Fitting a nanobody to a MoaD/ThiS family protein

The site on this bacterial MoaD/ThiS family protein posed a problem of mixed chemistry. Oily side chains lay close to acidic ones, so a binder had to shield the first kind from water without leaving the second buried and unpaired. All structures and outcomes described here were computed, and none was measured.

The target sequence was: MKVIVESNLHISTLFEPPMEVELEGDGSLQSLLARLNERCRSIRFLEGGSVGDDVHEIVVNGQDLFSMPQGLDTPLREGDRVKVEVYMDPLGGG

The starting nanobody was: QVQLVESGGGLVQAGGSLRLSCTASGRTDSIKVIAWFRQAPGKERDRVSAIRMKPPKTWYHDSVKGRFTISRDNAKNTVYLQMNSLKPEDTAVYYCAAASYRLGSGAGEFAYWGQGTQVTVSS

A model of the two together, with the target as the first chain:
Amino acid sequence: MKVIVESNLHISTLFEPPMEVELEGDGSLQSLLARLNERCRSIRFLEGGSVGDDVHEIVVNGQDLFSMPQGLDTPLREGDRVKVEVYMDPLGGG
Amino acid sequence: QVQLVESGGGLVQAGGSLRLSCTASGRTDSIKVIAWFRQAPGKERDRVSAIRMKPPKTWYHDSVKGRFTISRDNAKNTVYLQMNSLKPEDTAVYYCAAASYRLGSGAGEFAYWGQGTQVTVSS
Repeated sequence: MKVIVESNLHISTLFEPPMEVELEGDGSLQSLLARLNERCRSIRFLEGGSVGDDVHEIVVNGQDLFSMPQGLDTPLREGDRVKVEVYMDPLGGG
Repeated sequence: QVQLVESGGGLVQAGGSLRLSCTASGRTDSIKVIAWFRQAPGKERDRVSAIRMKPPKTWYHDSVKGRFTISRDNAKNTVYLQMNSLKPEDTAVYYCAAASYRLGSGAGEFAYWGQGTQVTVSS
């Protein structure tokens, strides 16, 4: 299945939202975050089975993670829009 | 860094009510979400209700909507779970948990847990 990933993060050639991400089988939100780790190894989207420290917000089809009691086990569907916002404290920004 | 203490559990007949309390101490300004979980024998912990501090939001599992109400008293650093119209299937150990992250959703995202309080609903 394919989902659409939105984010404030943009890295040419590696991570260019909005982007389609292919998940194997009936992928979970956790499997999506693991796939994002593979695309962009400099950001920890998933760490030890939990949301990585670089991530400050996750929204699935307009619903924030707070409202999803399954957390990372939440099943995704074809065409779901998942927004993943990361901390953007750039080294040169300060 | 954060300590949570539950109280208010007990034995009650079906149709009755109980109010659970969760009092936080320590670095309470770091708490973004408080949730109530429950665990019946042989089952995993399930999220029953949750309250997010900022922006404010409450959440209820479908099995308790309309019967349970989560609320907050900031002056006492206390979160309440008012449980009305109790049923035998509500029997469980109830846990208060806190997350320092707005992303606190599944049990694994909660770093601080109380010891639990038993709720038993007899028929």

Residues are numbered sequentially along each chain, without an antibody numbering scheme. At the start, the binder's V33, A50, R52, K57 and W59 gathered around target F66, while its third binding loop, CDR3, reached target H56, E57 and L65. A script chose the swaps, which were all in the binder, and each trial was compared with the parent sequence, the best design up to that point.

The first trial made the swap R102H in CDR3, and its predicted effect on binding was neutral. The arginine had formed a salt bridge with target E57, whereas the histidine made a hydrogen bond to the backbone of target H56. One polar contact apparently compensated for the other, and the parent sequence stayed as it was.

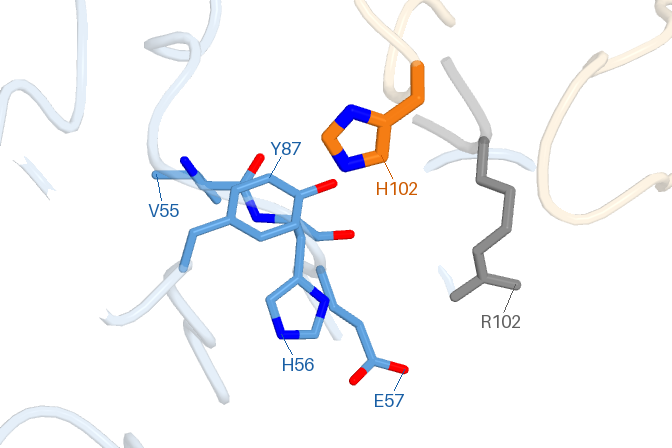
R102H is shown near target V55, H56, E57 and Y87, with the old side chain in gray, the new one in orange and target residues in blue. Dashes in these pictures mark polar contacts in a single prediction; the text counts only contacts that most of the models share.

After the paired CDR3 swaps G104A and S105G, modelled binding improved. Position 104 only grazed target F66, before and after. S105 had rested against target L65, while the glycine lightly brushed target M68, P69 and G71. These faint contacts did not explain the gain, although moving a flexible glycine along the loop may have eased its fit. Both swaps were carried forward.

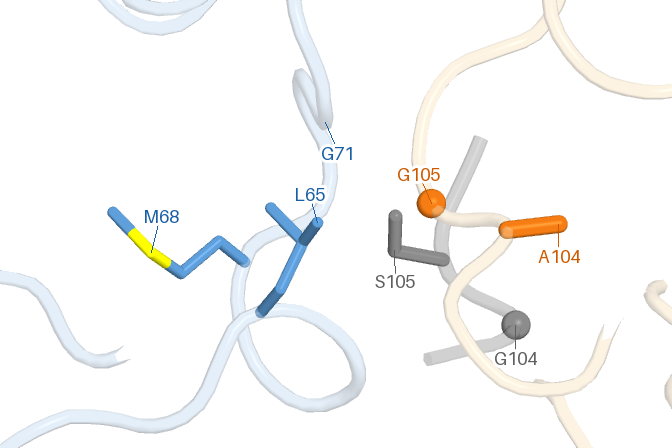
G104A and S105G are shown with target L65, M68 and G71.

The computed consequence of V33L, in CDR1, was strengthened binding. The valine had packed against target F66, yet the longer leucine made no steady contact, and the binder shifted on the target. Binder K32 gained a salt bridge with target D53, binder R52 traded target F66 for a hydrogen bond to the H56 backbone, and binder R47 moved its packing from target P69 to F66. Binder K57 also came off F66. The benefit probably arose from this rearrangement, and L33 joined the parent sequence.

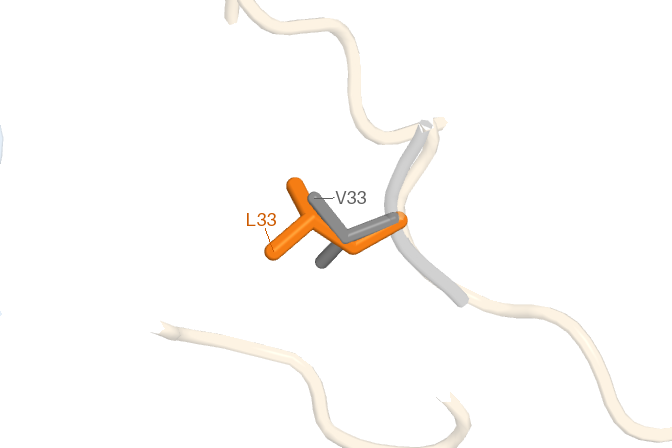
V33L is shown with the old binder laid onto the new pose and no target residue close enough to draw.

The model indicated that P55H, in CDR2, greatly weakened the interface. The proline had lain against target H56 and Y87, and the variant could not be placed on the target with confidence. Proline offers a compact nonpolar ring and restrains the backbone, so a larger, polar histidine may have spoiled both the fit and the loop's shape. The swap was discarded.

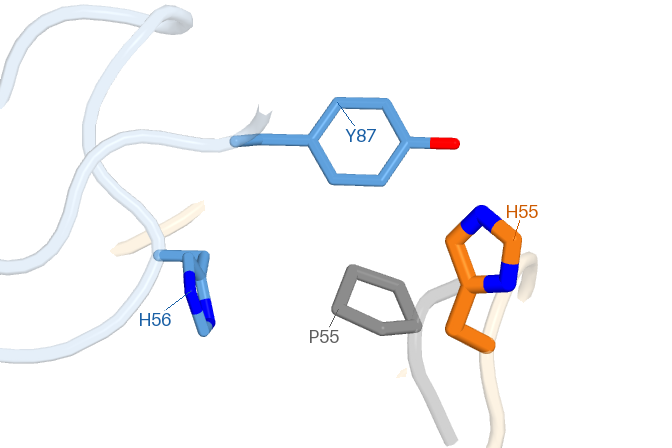
P55H is shown with target H56 and Y87.

According to the prediction, S100R with R102G in CDR3 made the binder far worse at holding the target. S100 had scarcely reached target D53, but in this parent R102 bonded to both the side chain and the backbone of D53 and packed against target H56 and Y87. No reliable pose emerged. An arginine further along the loop apparently could not substitute, though it might also have done harm of its own. Neither swap was kept.

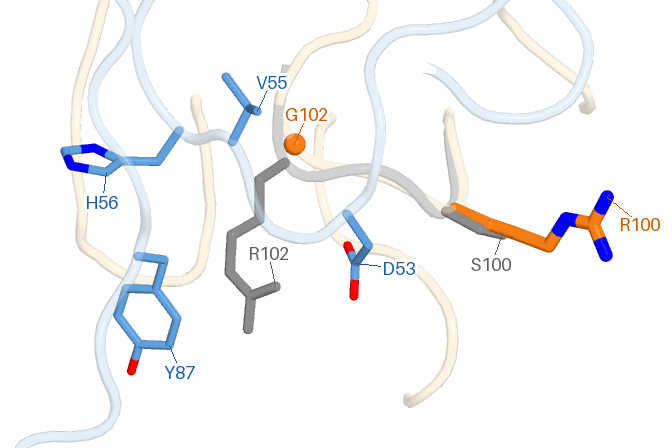
S100R and R102G are shown with target D53, V55, H56 and Y87.

The A104W variant lost a great deal of predicted strength against the parent sequence. The alanine had made only glancing contact with target L65, and the tryptophan left the binding pose uncertain. A lightly touching residue need not have free space beside it, and this part of CDR3 probably lacked room for a double ring. A104 remained.

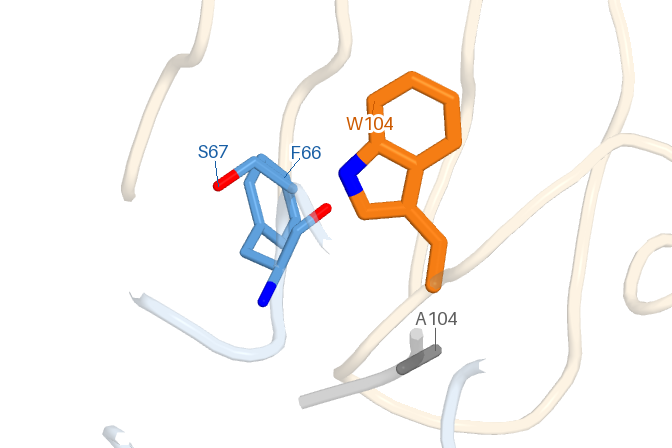
A104W is shown with target F66 and S67.

The predicted effect of L103F with G105Y was a reduction in binding. Binder L103 had fitted against target V51, H56, E57, I58 and L65, and the phenylalanine lost H56 and I58. The tyrosine lay on target S67, M68 and P69, where the glycine had merely brushed L65 and G71. The pose shifted, returning binder L33, R52 and K57 to target F66 but undoing the contacts that binder K32, R47 and R52 had gained with V33L. Added aromatic bulk in CDR3 seemed a poor exchange for the earlier fit, and the pair was dropped.

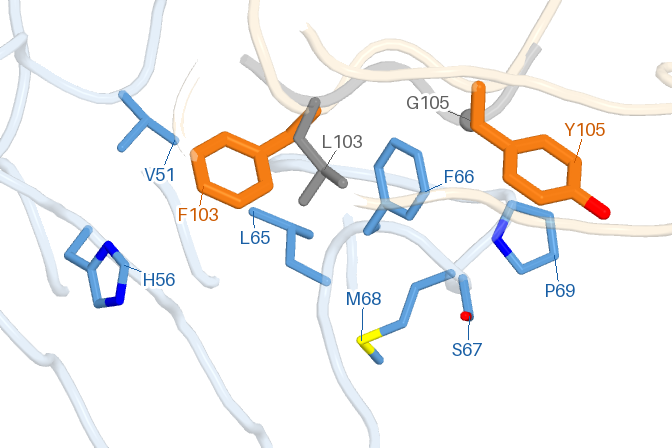
L103F and G105Y are shown with target V51, H56, L65, F66, S67, M68 and P69.

After I34V and K54R, computed binding remained comparable. Position 34, in CDR1, had no steady target contact in either form. In CDR2, the lysine had leaned on target Y87, whereas the arginine formed a salt bridge with target D89. Exposed ion pairs compete with water, which may explain why the pair of swaps brought no clear gain. The parent sequence was unchanged.

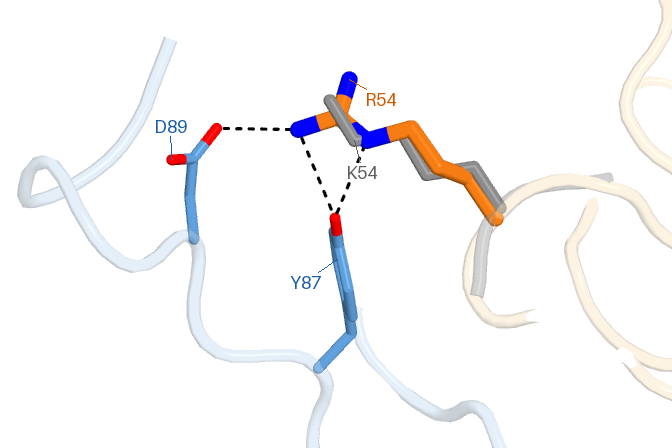
K54R is shown with target Y87 and D89.

The modelled consequence of K54S with L103G was severely weakened binding. The lysine that had touched target Y87 was shortened, and the leucine that had spanned target V51, H56, E57, I58 and L65 lost its side chain. No dependable pose was found. Lost packing was a likely cause, but this trial could not divide the blame, and both swaps were rejected.

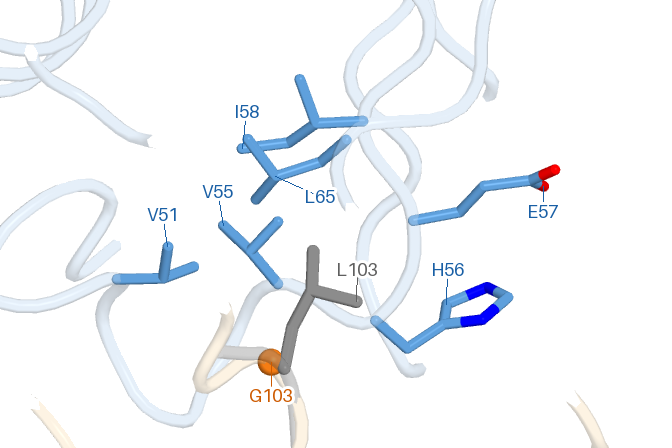
L103G is shown with target V51, V55, H56, E57, I58 and L65.

The model indicated that K57N with W59Y, both in CDR2, sharply weakened the interface. Binder K57 had been only loosely in touch with target E57 and D64, while W59 had hydrogen-bonded to D64 and packed against target F66. The variant had no convincing placement. Tyrosine is aromatic too, but its smaller ring and differently placed donor may not have served both roles. The pair was set aside.

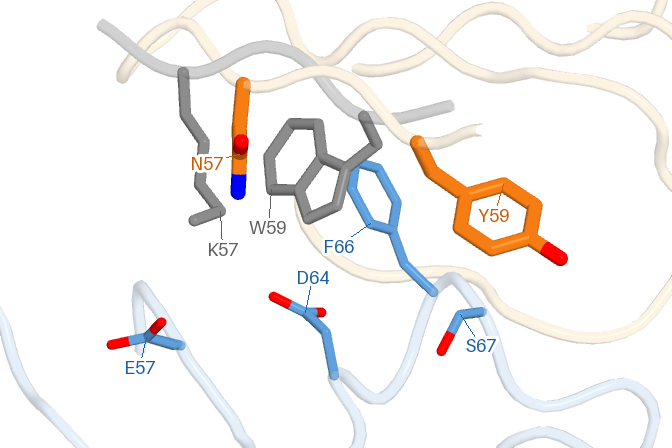
K57N and W59Y are shown with target E57, D64, F66 and S67.

According to the prediction, K57E with R102H made the binder better at holding the target. The new glutamate packed against target F66, where the lysine had only grazed target E57 and D64. The histidine gave up the arginine's contacts with target D53 and Y87, stayed against target H56 and hydrogen-bonded to its backbone. The binder shifted again. Its L33 met target F66, its R47 left F66 for P69, its R52 exchanged the H56 backbone for a salt bridge with D64, and its K32 lost D53. R102H alone had been neutral, but in a different parent, so neither swap could claim the gain. Both were carried forward.

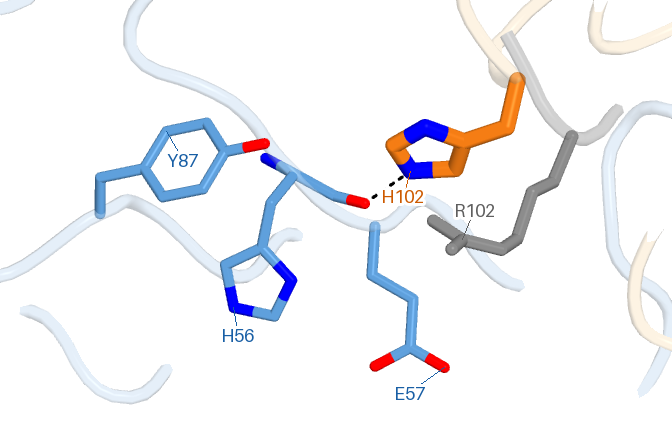
R102H is shown near target H56, E57 and Y87, with the old binder laid onto the new pose.

The variant combining E57I with L103V lost much of the parent's predicted strength. Binder E57 had packed against target F66, and L103 now lay on target V51, V55 and H56. The variant could not be positioned reliably. Both replacements were nonpolar, but both branch close to the backbone and may have lacked the necessary reach or shape. Neither was retained.

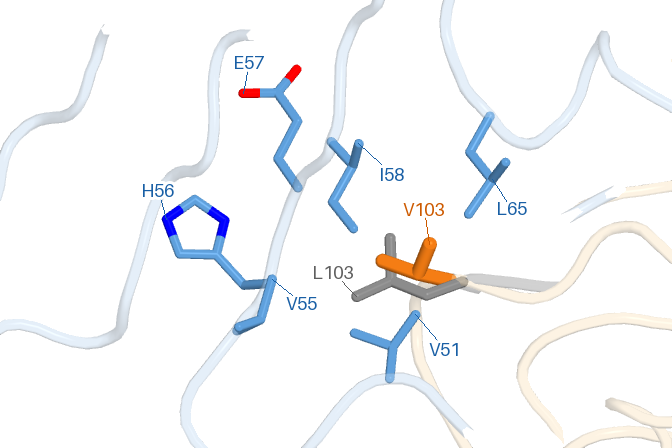
L103V is shown with target V51, V55, H56, E57, I58 and L65.

The predicted effect of L103G alone was a large reduction in binding. With the side chain that had covered target V51, V55 and H56 removed, no trustworthy pose remained. This isolated position 103 and suggested that its leucine anchored CDR3, in keeping with the losses in trials that had placed phenylalanine, glycine or valine there alongside another swap. L103 stayed.

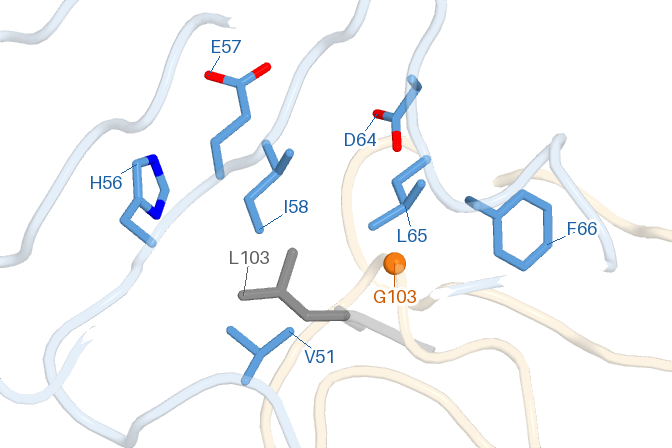
L103G is shown with target V51, H56, E57, I58, D64, L65 and F66.

After T58G in CDR2, modelled binding deteriorated steeply. The threonine had hardly touched target F66, so direct contacts did not account for the loss of a credible pose. Glycine may have loosened the backbone that presented the neighboring binder residues E57 and W59 to F66. The threonine was kept.

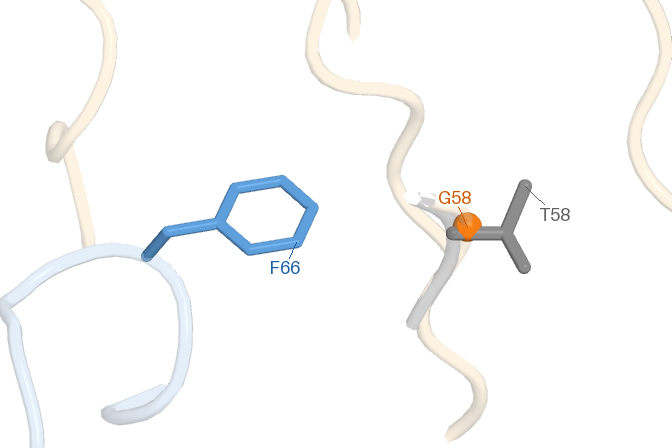
T58G is shown with target F66.

The computed consequence of L33I was strengthened binding. Leucine and isoleucine both packed against target F66, so the contacts alone did not reveal why. The two are the same size, and isoleucine's earlier branch may have suited the space beside the ring or steadied the local backbone. I33 entered the parent sequence.

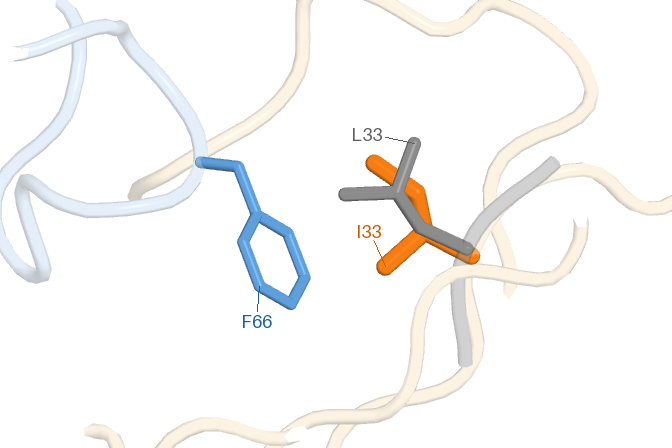
L33I is shown with target F66.

The model indicated that E57D with G106S greatly weakened the interface. Binder E57 had packed against target F66 despite lying near the like charge of target D64, and G106 in CDR3 had skimmed target M68, P69, Q70 and G71. The variant's placement was unresolved. Aspartate kept the charge with less reach, and serine may have crowded a close approach to the target loop. Either could have been responsible, and both were discarded.

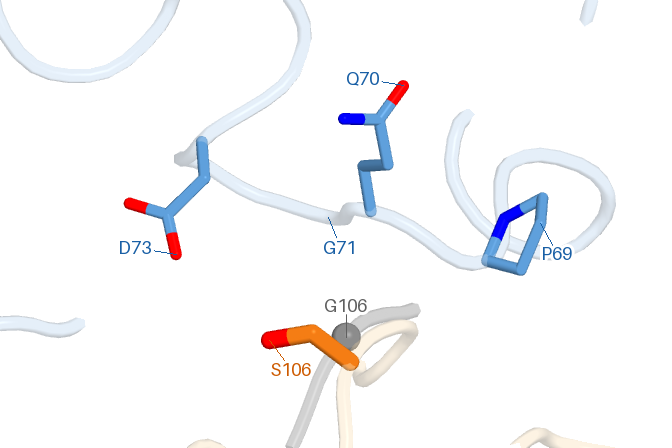
G106S is shown with target P69, Q70, G71 and D73.

According to the prediction, W59Y alone made the binder far worse at holding the target. The tyrosine still packed against target F66 and P69, just as the tryptophan had, so the contact partners did not explain the loss. Tryptophan's broader ring may have covered them more fully, which would also fit the earlier result with K57N and W59Y. W59 was retained.

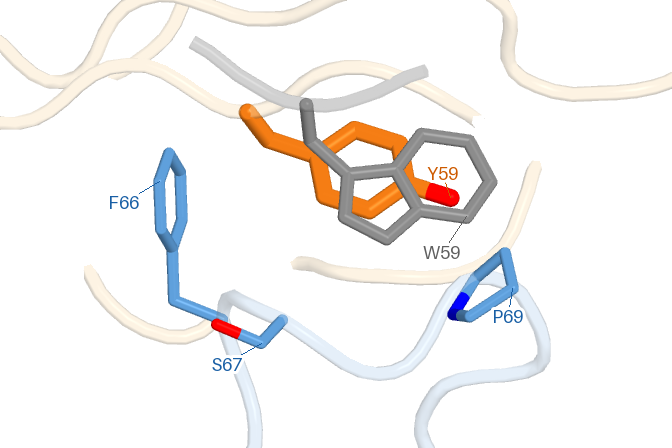
W59Y is shown with target F66, S67 and P69.

The best design overall was the one produced by L33I, which differed from the start by V33I, K57E, R102H, G104A and S105G. It was predicted to bind far better than the starting nanobody, and its interface was modelled with confidence.

Its sequence was: QVQLVESGGGLVQAGGSLRLSCTASGRTDSIKIIAWFRQAPGKERDRVSAIRMKPPETWYHDSVKGRFTISRDNAKNTVYLQMNSLKPEDTAVYYCAAASYHLAGGAGEFAYWGQGTQVTVSS

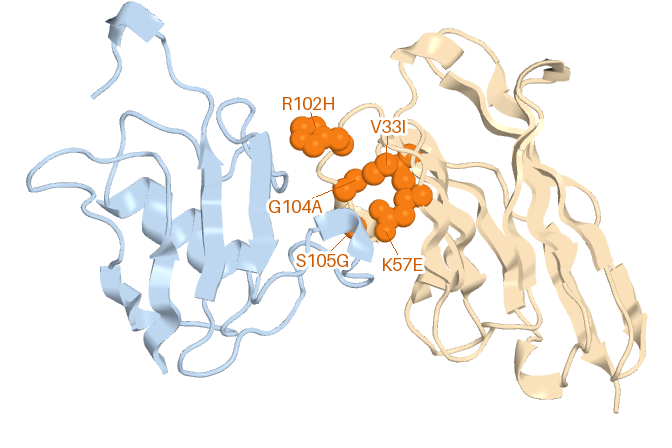
The final complex is shown with the target in pale blue, the binder in pale orange and the side chains that differ from the start as orange spheres.

The predictions favored a binder that surrounded target F66, using a branched nonpolar isoleucine at 33 and a broad tryptophan at 59, supported by A50, R52 and E57. Binder R52 paired with target D64, and framework R47 held the F66 backbone and P69. The glutamate at 57 was accommodated near D64, although its benefit was never isolated. In CDR3, the predictions favored leucine at 103 against target V51, V55 and H56, with H102 bonded to the H56 backbone. Binder Y101 and E109 added backbone hydrogen bonds to target V55 and L72, but like R47, A50 and R52 they were never varied.

The swaps to avoid, on the same computed evidence, were those that stripped the side chain from binder position 103 or 58, reduced W59 to tyrosine, replaced P55 with histidine or forced tryptophan into position 104. Paired trials suggested, less firmly, keeping glycine at 105 and 106. Across the site, the predictions favored side chains of closely matched shape over added bulk or an extra exposed salt bridge.